The starting design is a 74-residue minibinder against PhnG, a subunit of the alkylphosphonate cleavage complex from Haloquadratum walsbyi. It has no settled position on the target, so none of its contacts can be assigned with confidence. All structures and binding effects described here are computed predictions, not experimental results.

Target sequence: MKYDDRNDRTIRFEQIAHAEIKTLETLANRVLATNPSLSVLQEPHPQLIMQQVTDPVEHQQFNLGEIVVTPAEVSINDAQGFAMYPGKQERAALSGAIIDAAVAGNHTHAEIIQNKLDTMDERRKQQRDETWSESQHTAVEFETMENEL

Starting binder sequence: RVRVRVSRSSSRRSRRRRRRLELRFEFGGFEVSIVVEAESPVDFAEGLLALLRGSDDDFDPLAEAIEAFLAVAR

The first step changes binder glycine 47 to methionine in the first helix and glycine 54 to asparagine in the following loop. Neither glycine has a known partner. The pair comes out behind the start in the prediction, and its placement remains uncertain.

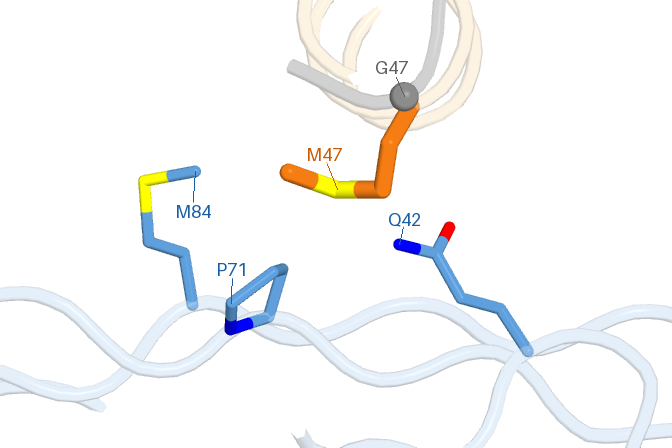
Glycine 47 to methionine near target Gln42, Pro71 and Met84, with the old binder overlaid on the new pose, the old residue gray, the new orange and the target's residues blue. The close-ups each come from a single predicted structure, whose polar contacts are dashed; the discussion ignores those that don't recur across predictions.

Arginine 16 to isoleucine, in a loop, is tried with glycine 47 to leucine, again from positions without assigned contacts. This variant also falls behind. Both mutations add hydrophobic surface, but no dependable docking emerges.

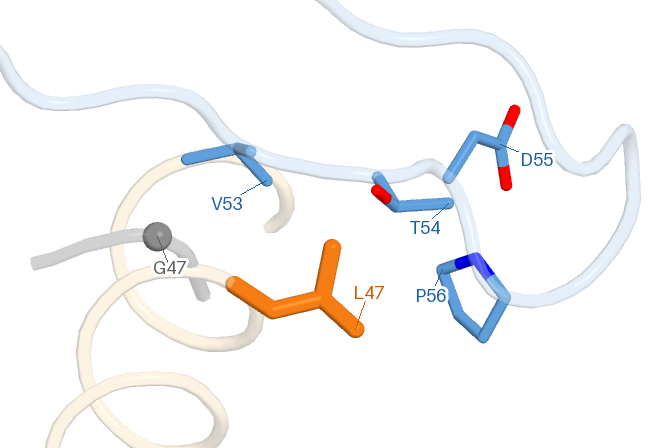
Glycine 47 to leucine near target Val53, Thr54, Asp55 and Pro56, with the old binder overlaid on the new pose.

The next step combines isoleucine 34 to lysine, in the third strand, with glycine 47 to glutamine. The prediction puts it behind, still without a settled position. A charge in place of a strand-favoring hydrophobic residue could be costly, though the two effects cannot be separated.

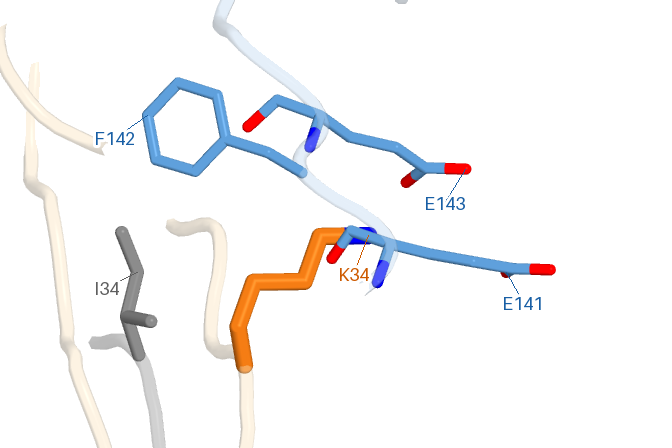
Isoleucine 34 to lysine near target Glu141, Phe142 and Glu143, with the old binder overlaid on the new pose.

Serine 55 to glycine and arginine 74 to glutamate alter a loop and the binder's C-terminus, neither with known contacts. The result is about level with the start. Added flexibility and a reversed charge leave the docking unresolved.

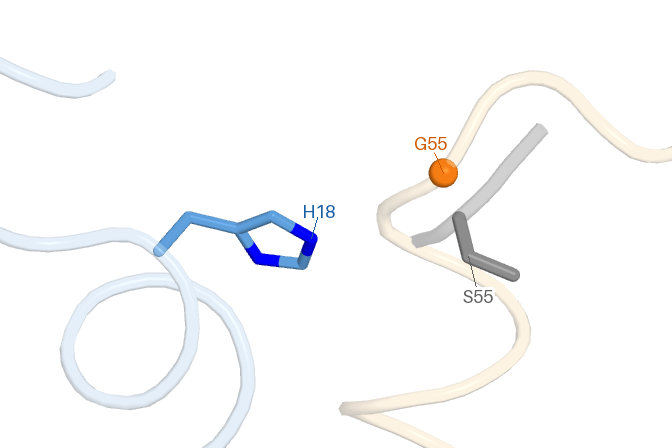
Serine 55 to glycine near target His18.

Glutamate 31 to leucine, in the third strand, is then paired with glycine 47 to methionine. The design comes out behind in the prediction, and there is no reliable interface to explain why.

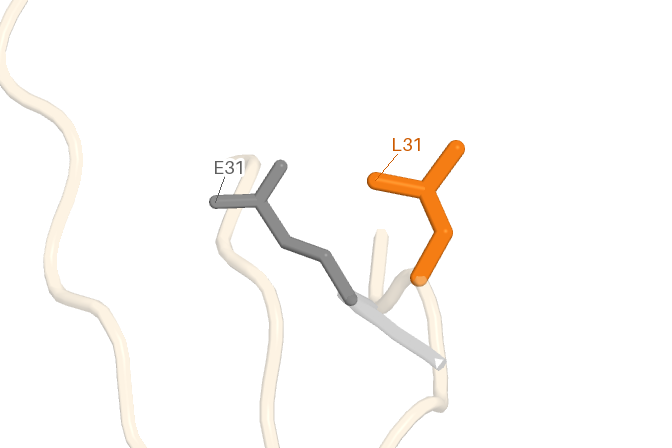
Glutamate 31 to leucine, with the old binder overlaid on the new pose and no target residue near enough to draw.

Two conservative mutations follow in the first helix, aspartate 43 to glutamate and leucine 49 to valine. Together they trail the start and remain unplaced. Valine suits helices less well than leucine, which may contribute.

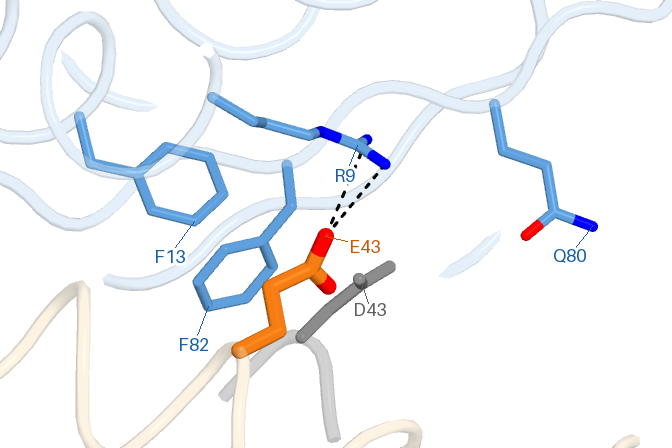
Aspartate 43 to glutamate near target Arg9, Phe13, Gln80 and Phe82.

Leucine 48 to tyrosine and phenylalanine 59 to proline change one residue in each helix, both without assigned partners. The prediction is essentially unchanged. With the docking still uncertain, this says little about what either position tolerates at an interface.

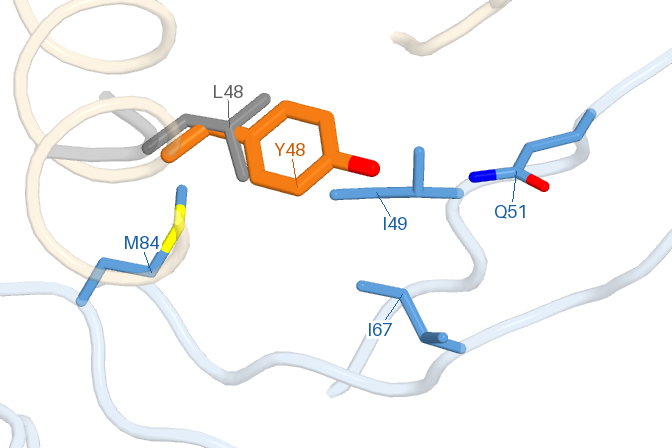
Leucine 48 to tyrosine near target Ile49, Gln51, Ile67 and Met84.

Glutamate 31 to phenylalanine comes with leucine 52 to valine, at the end of the first helix. This combination lands behind the start, with no trustworthy contacts to account for it.

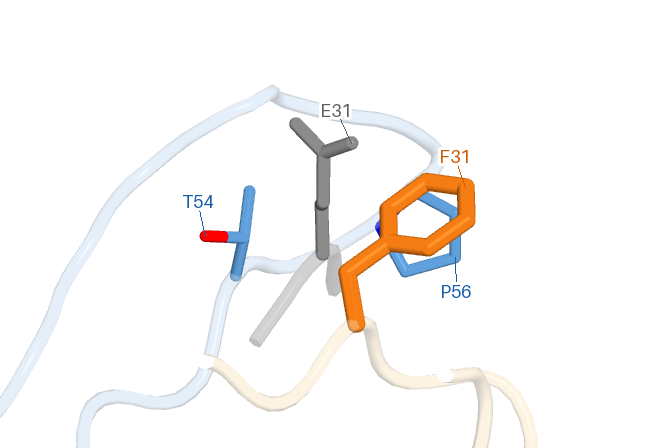
Glutamate 31 to phenylalanine near target Thr54 and Pro56.

Glutamate 37 to leucine in the third strand and glutamate 67 to lysine in the second helix remove two acidic groups. The variant comes out behind in the prediction. Making the binder more positive in this way does not settle it on the target.

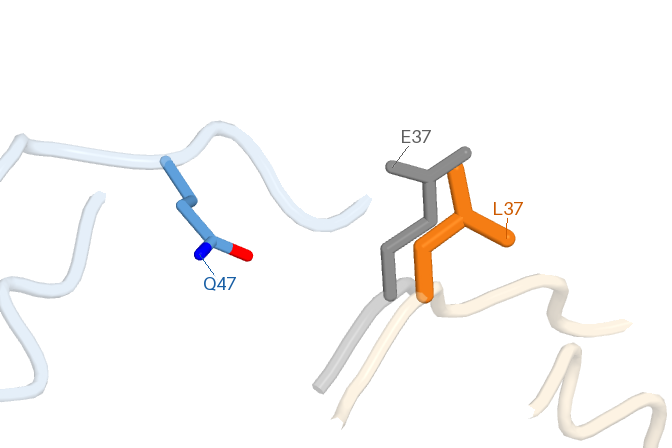
Glutamate 37 to leucine near target Gln47.

Leucine 51 to tyrosine is tested alone, at a first-helix position with no established partner. It draws roughly even with the start, which remains the current lead. The aromatic ring brings no reliable placement.

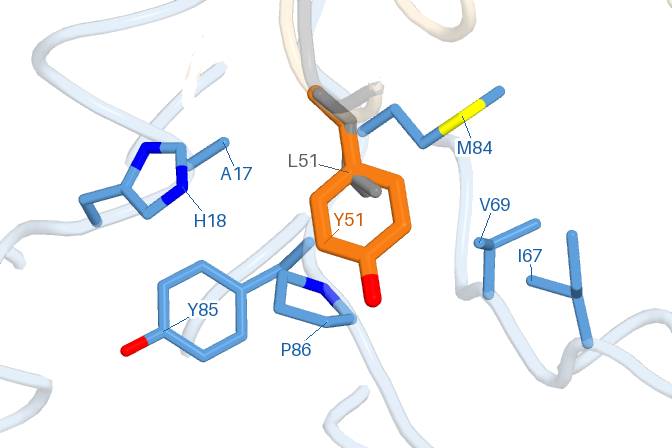
Leucine 51 to tyrosine near target Ala17, His18, Ile67, Val69, Met84, Tyr85 and Pro86.

Glutamate 39 to arginine changes the loop between the third strand and the first helix, where the glutamate has no assignable contact. It comes out far ahead in the prediction and becomes the current lead. The binder now has a defined position, with Arg39 lying against target Leu41 and forming a salt bridge with target Glu73. A glutamate here would probably be repelled by Glu73, whereas arginine offers the opposite charge and a long aliphatic stem for the leucine. As the only mutation, it can be credited with the gain.

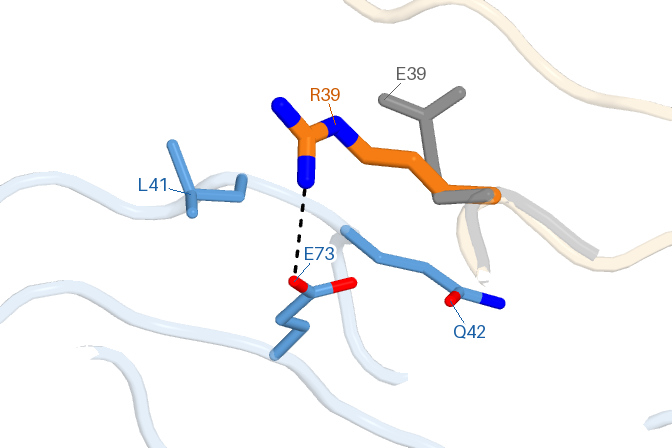
Glutamate 39 to arginine near target Leu41, Gln42 and Glu73.

On that background, glycine 47 to alanine is combined with leucine 62 to methionine in the second helix. Gly47 only grazes target Phe13, Phe82 and Met84, and Leu62 only brushes target Gln51 and Ile67. The pair comes out ahead, and both mutations are carried forward. Ala47 rests against the two phenylalanines, while Met62 lies against target Ile49, Gln51 and Ile67 and makes a backbone-mediated hydrogen bond to Gln51. Binder Ser40 gains a hydrogen bond to target Glu73, and binder Pro61 meets Gln51. In exchange, binder Ile34 leaves Ile49, and binder Gly54 loses its backbone hydrogen bonds to target Arg124 and Arg128.

A helix-favoring methyl group and a flexible methionine plausibly fill loose spaces, though neither is tested alone. Position 47 may have room for only a small addition, but the larger residues tried there came with other mutations, in a binder not yet docked.

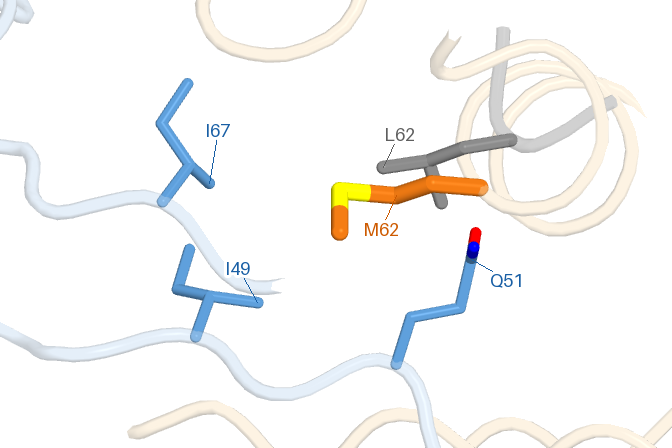
Leucine 62 to methionine near target Ile49, Gln51 and Ile67.

Glutamate 31 to isoleucine is next tried with aspartate 43 to tryptophan. Glu31 shares a main-chain hydrogen bond with target Thr54. Asp43 forms a salt bridge with target Arg9, hydrogen-bonds to Gln80 and touches Phe82, while sitting near the like-charged Glu73. The prediction places the variant behind the current lead. Ile31 keeps the main-chain bond, and Trp43 spreads over Arg9, Phe13, Glu73, Gln80 and Phe82. The salt bridge and the Gln80 hydrogen bond disappear, however, as does binder Pro61's contact with target Gln51. Those polar interactions may be worth more than the added surface.

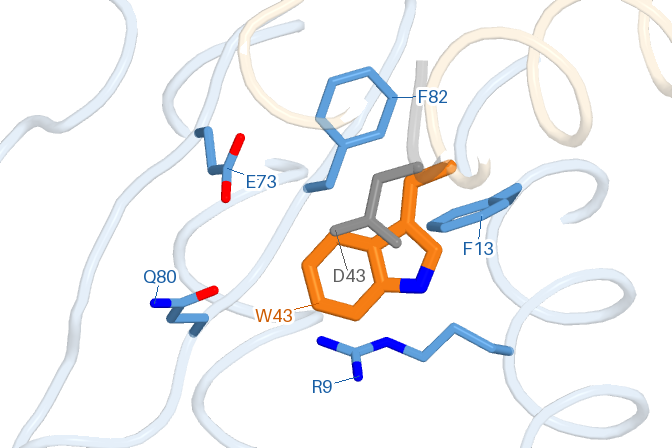
Aspartate 43 to tryptophan near target Arg9, Phe13, Glu73, Gln80 and Phe82.

Glutamate 31 to histidine revisits the partner of target Thr54, alongside leucine 52 to isoleucine, where the leucine just skims target Ile67. The two designs finish about level, so the current lead stays. His31 preserves the main-chain bond, Ile52 is equally peripheral, and binder Glu46 picks up a hydrogen bond to target Thr10. Little change is reasonable when one position contributes mainly backbone and the other hardly reaches the target.

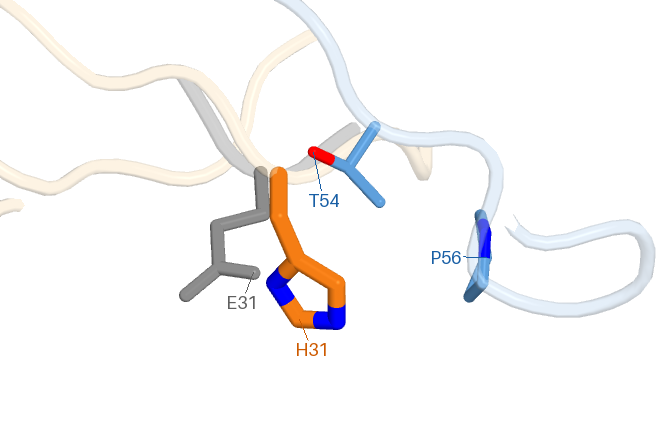
Glutamate 31 to histidine near target Thr54 and Pro56.

Serine 33 to asparagine accompanies methionine 62 to proline. Ser33 pairs through its backbone with target Gln52, and Met62 covers target Ile49, Gln51 and Ile67. This step comes out far behind in the prediction, and the binder loses its defined position. Proline removes the long side chain and can disrupt a helix, while asparagine is a poor strand former, so either or both could be responsible.

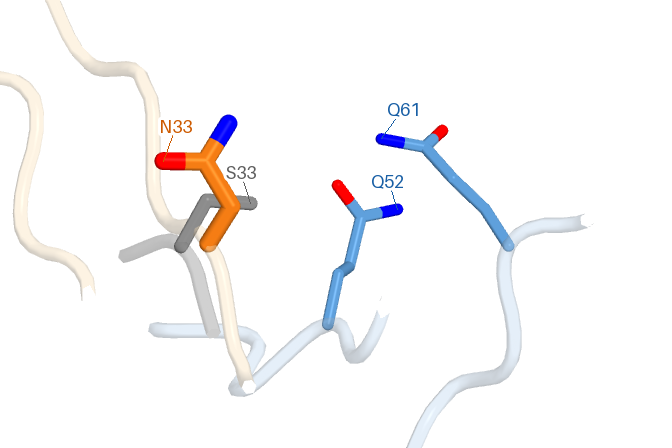
Serine 33 to asparagine near target Gln52 and Gln61, with the variant overlaid on the earlier design's pose.

Aspartate 43 to tyrosine, made alone, replaces the residue that links target Arg9 and Gln80. It falls behind the current lead. Tyr43 hydrogen-bonds to Arg9 and lies against it and target Phe13, Gln80 and Phe82, but cannot form a salt bridge. The binder shifts, its Ser40 gaining a hydrogen bond to Gln80 and its Pro61 leaving target Gln51. Since the variants containing glutamate and tryptophan also trailed, the site seems to favor a side chain that is both short and acidic, although only tyrosine is tested in isolation.

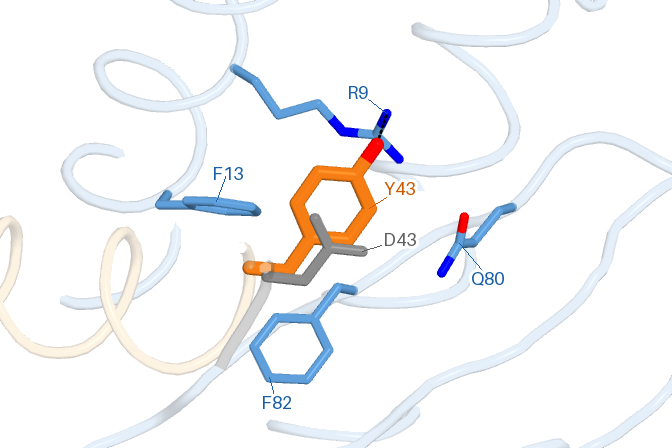
Aspartate 43 to tyrosine near target Arg9, Phe13, Gln80 and Phe82.

Arginine 53 to glutamate, in the loop between the helices, is joined by aspartate 58 to isoleucine in the second helix. Neither old residue has a consistent target contact. The variant comes out ahead in the prediction and becomes the current lead with both mutations. Ile58 makes a backbone hydrogen bond to target Gln51, while Glu53 sits near target Glu14, an unfavorable pairing on its face. Isoleucine may help seat the helix against the target's strand, but the contacts only partly explain the gain and cannot apportion it.

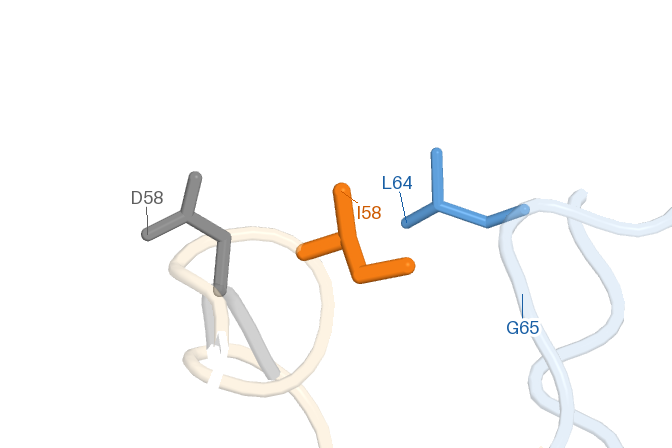
Aspartate 58 to isoleucine near target Leu64 and Gly65.

Glutamate 31 to lysine is paired with phenylalanine 59 to tryptophan. Glu31 holds the main-chain bond to target Thr54, and Phe59 rests on target Glu66 and Ile67. The prediction leaves this pair behind the current lead. Lys31 loses that bond and only brushes target Gln52, Val53 and Thr54. Trp59 extends its reach to target Gln51 and Gly65, but binder Met62 comes away from Ile67. The larger ring may crowd the methionine, and looser strand pairing may add to the cost.

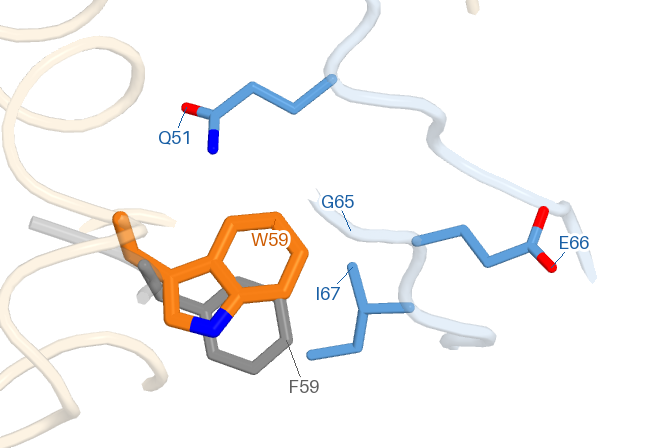
Phenylalanine 59 to tryptophan near target Gln51, Gly65, Glu66 and Ile67.

Arginine 18 to tryptophan in a loop and aspartate 60 to glutamate in the second helix change residues with no lasting target contact. The design comes out far behind. Neither new side chain finds a partner, yet the binder shifts. Its Phe44 leaves target Ile49, its Ile58 loses the bond to target Gln51, and its Phe59 trades target Glu66 for Leu64. The effect appears indirect, perhaps acting through the binder's own structure, and the contacts do not identify which mutation causes it.

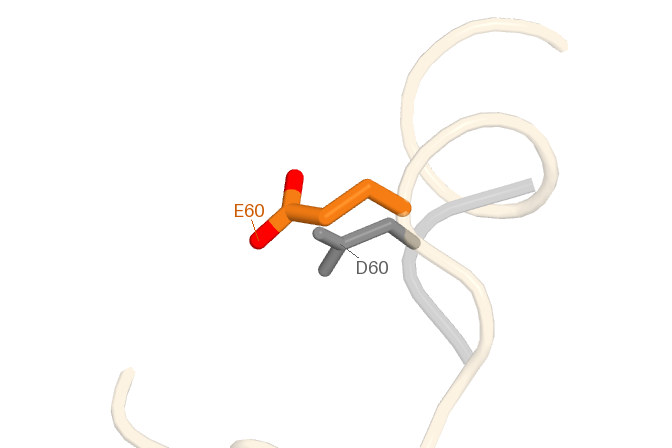
Aspartate 60 to glutamate, with no target residue near enough to draw.

The best design overall carries glutamate 39 to arginine, glycine 47 to alanine, arginine 53 to glutamate, aspartate 58 to isoleucine and leucine 62 to methionine. It comes out far ahead of the start in the prediction, with a confidently modelled interface.

Final binder sequence: RVRVRVSRSSSRRSRRRRRRLELRFEFGGFEVSIVVEARSPVDFAEALLALLEGSDDIFDPMAEAIEAFLAVAR

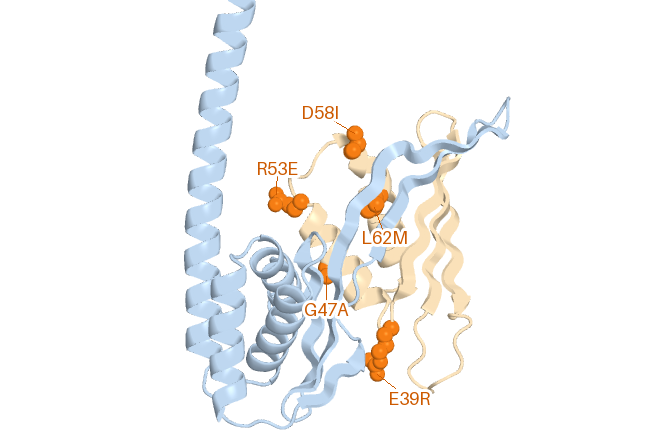
The final complex, with the target pale blue, the binder pale orange and the side chains that differ from the start as orange spheres.

The predictions favor a binder that pairs a strand with the target's sheet and covers the neighboring surface with helices. Binder Glu31 and Ser33 make main-chain bonds to target Thr54 and Gln52, flanked by hydrophobic Phe30, Ile34 and Val36. At one edge, the clearest preferences are for arginine at binder position 39, facing target Glu73, and a short acid at 43, facing target Arg9 and Gln80.

The center favors nonpolar side chains of fitting size. Binder Phe44, Leu48 and Leu51 together cover target Ile49, Pro71, Phe82, Met84 and Pro86, while the small Ala47 and Ala50 fit against target Phe13. From the second helix, Phe59 and Met62 cover target Ile67, and Ile58, Pro61 and Met62 gather around target Gln51.

The predictions argue against an acid at binder position 39 and a large aromatic at 43. On the weaker evidence of paired mutations, they also discourage long side chains at 47, tryptophan at 59, proline at 62 and changes that loosen the strand pairing. Even residues outside the interface call for care, since changing them can move the whole binder.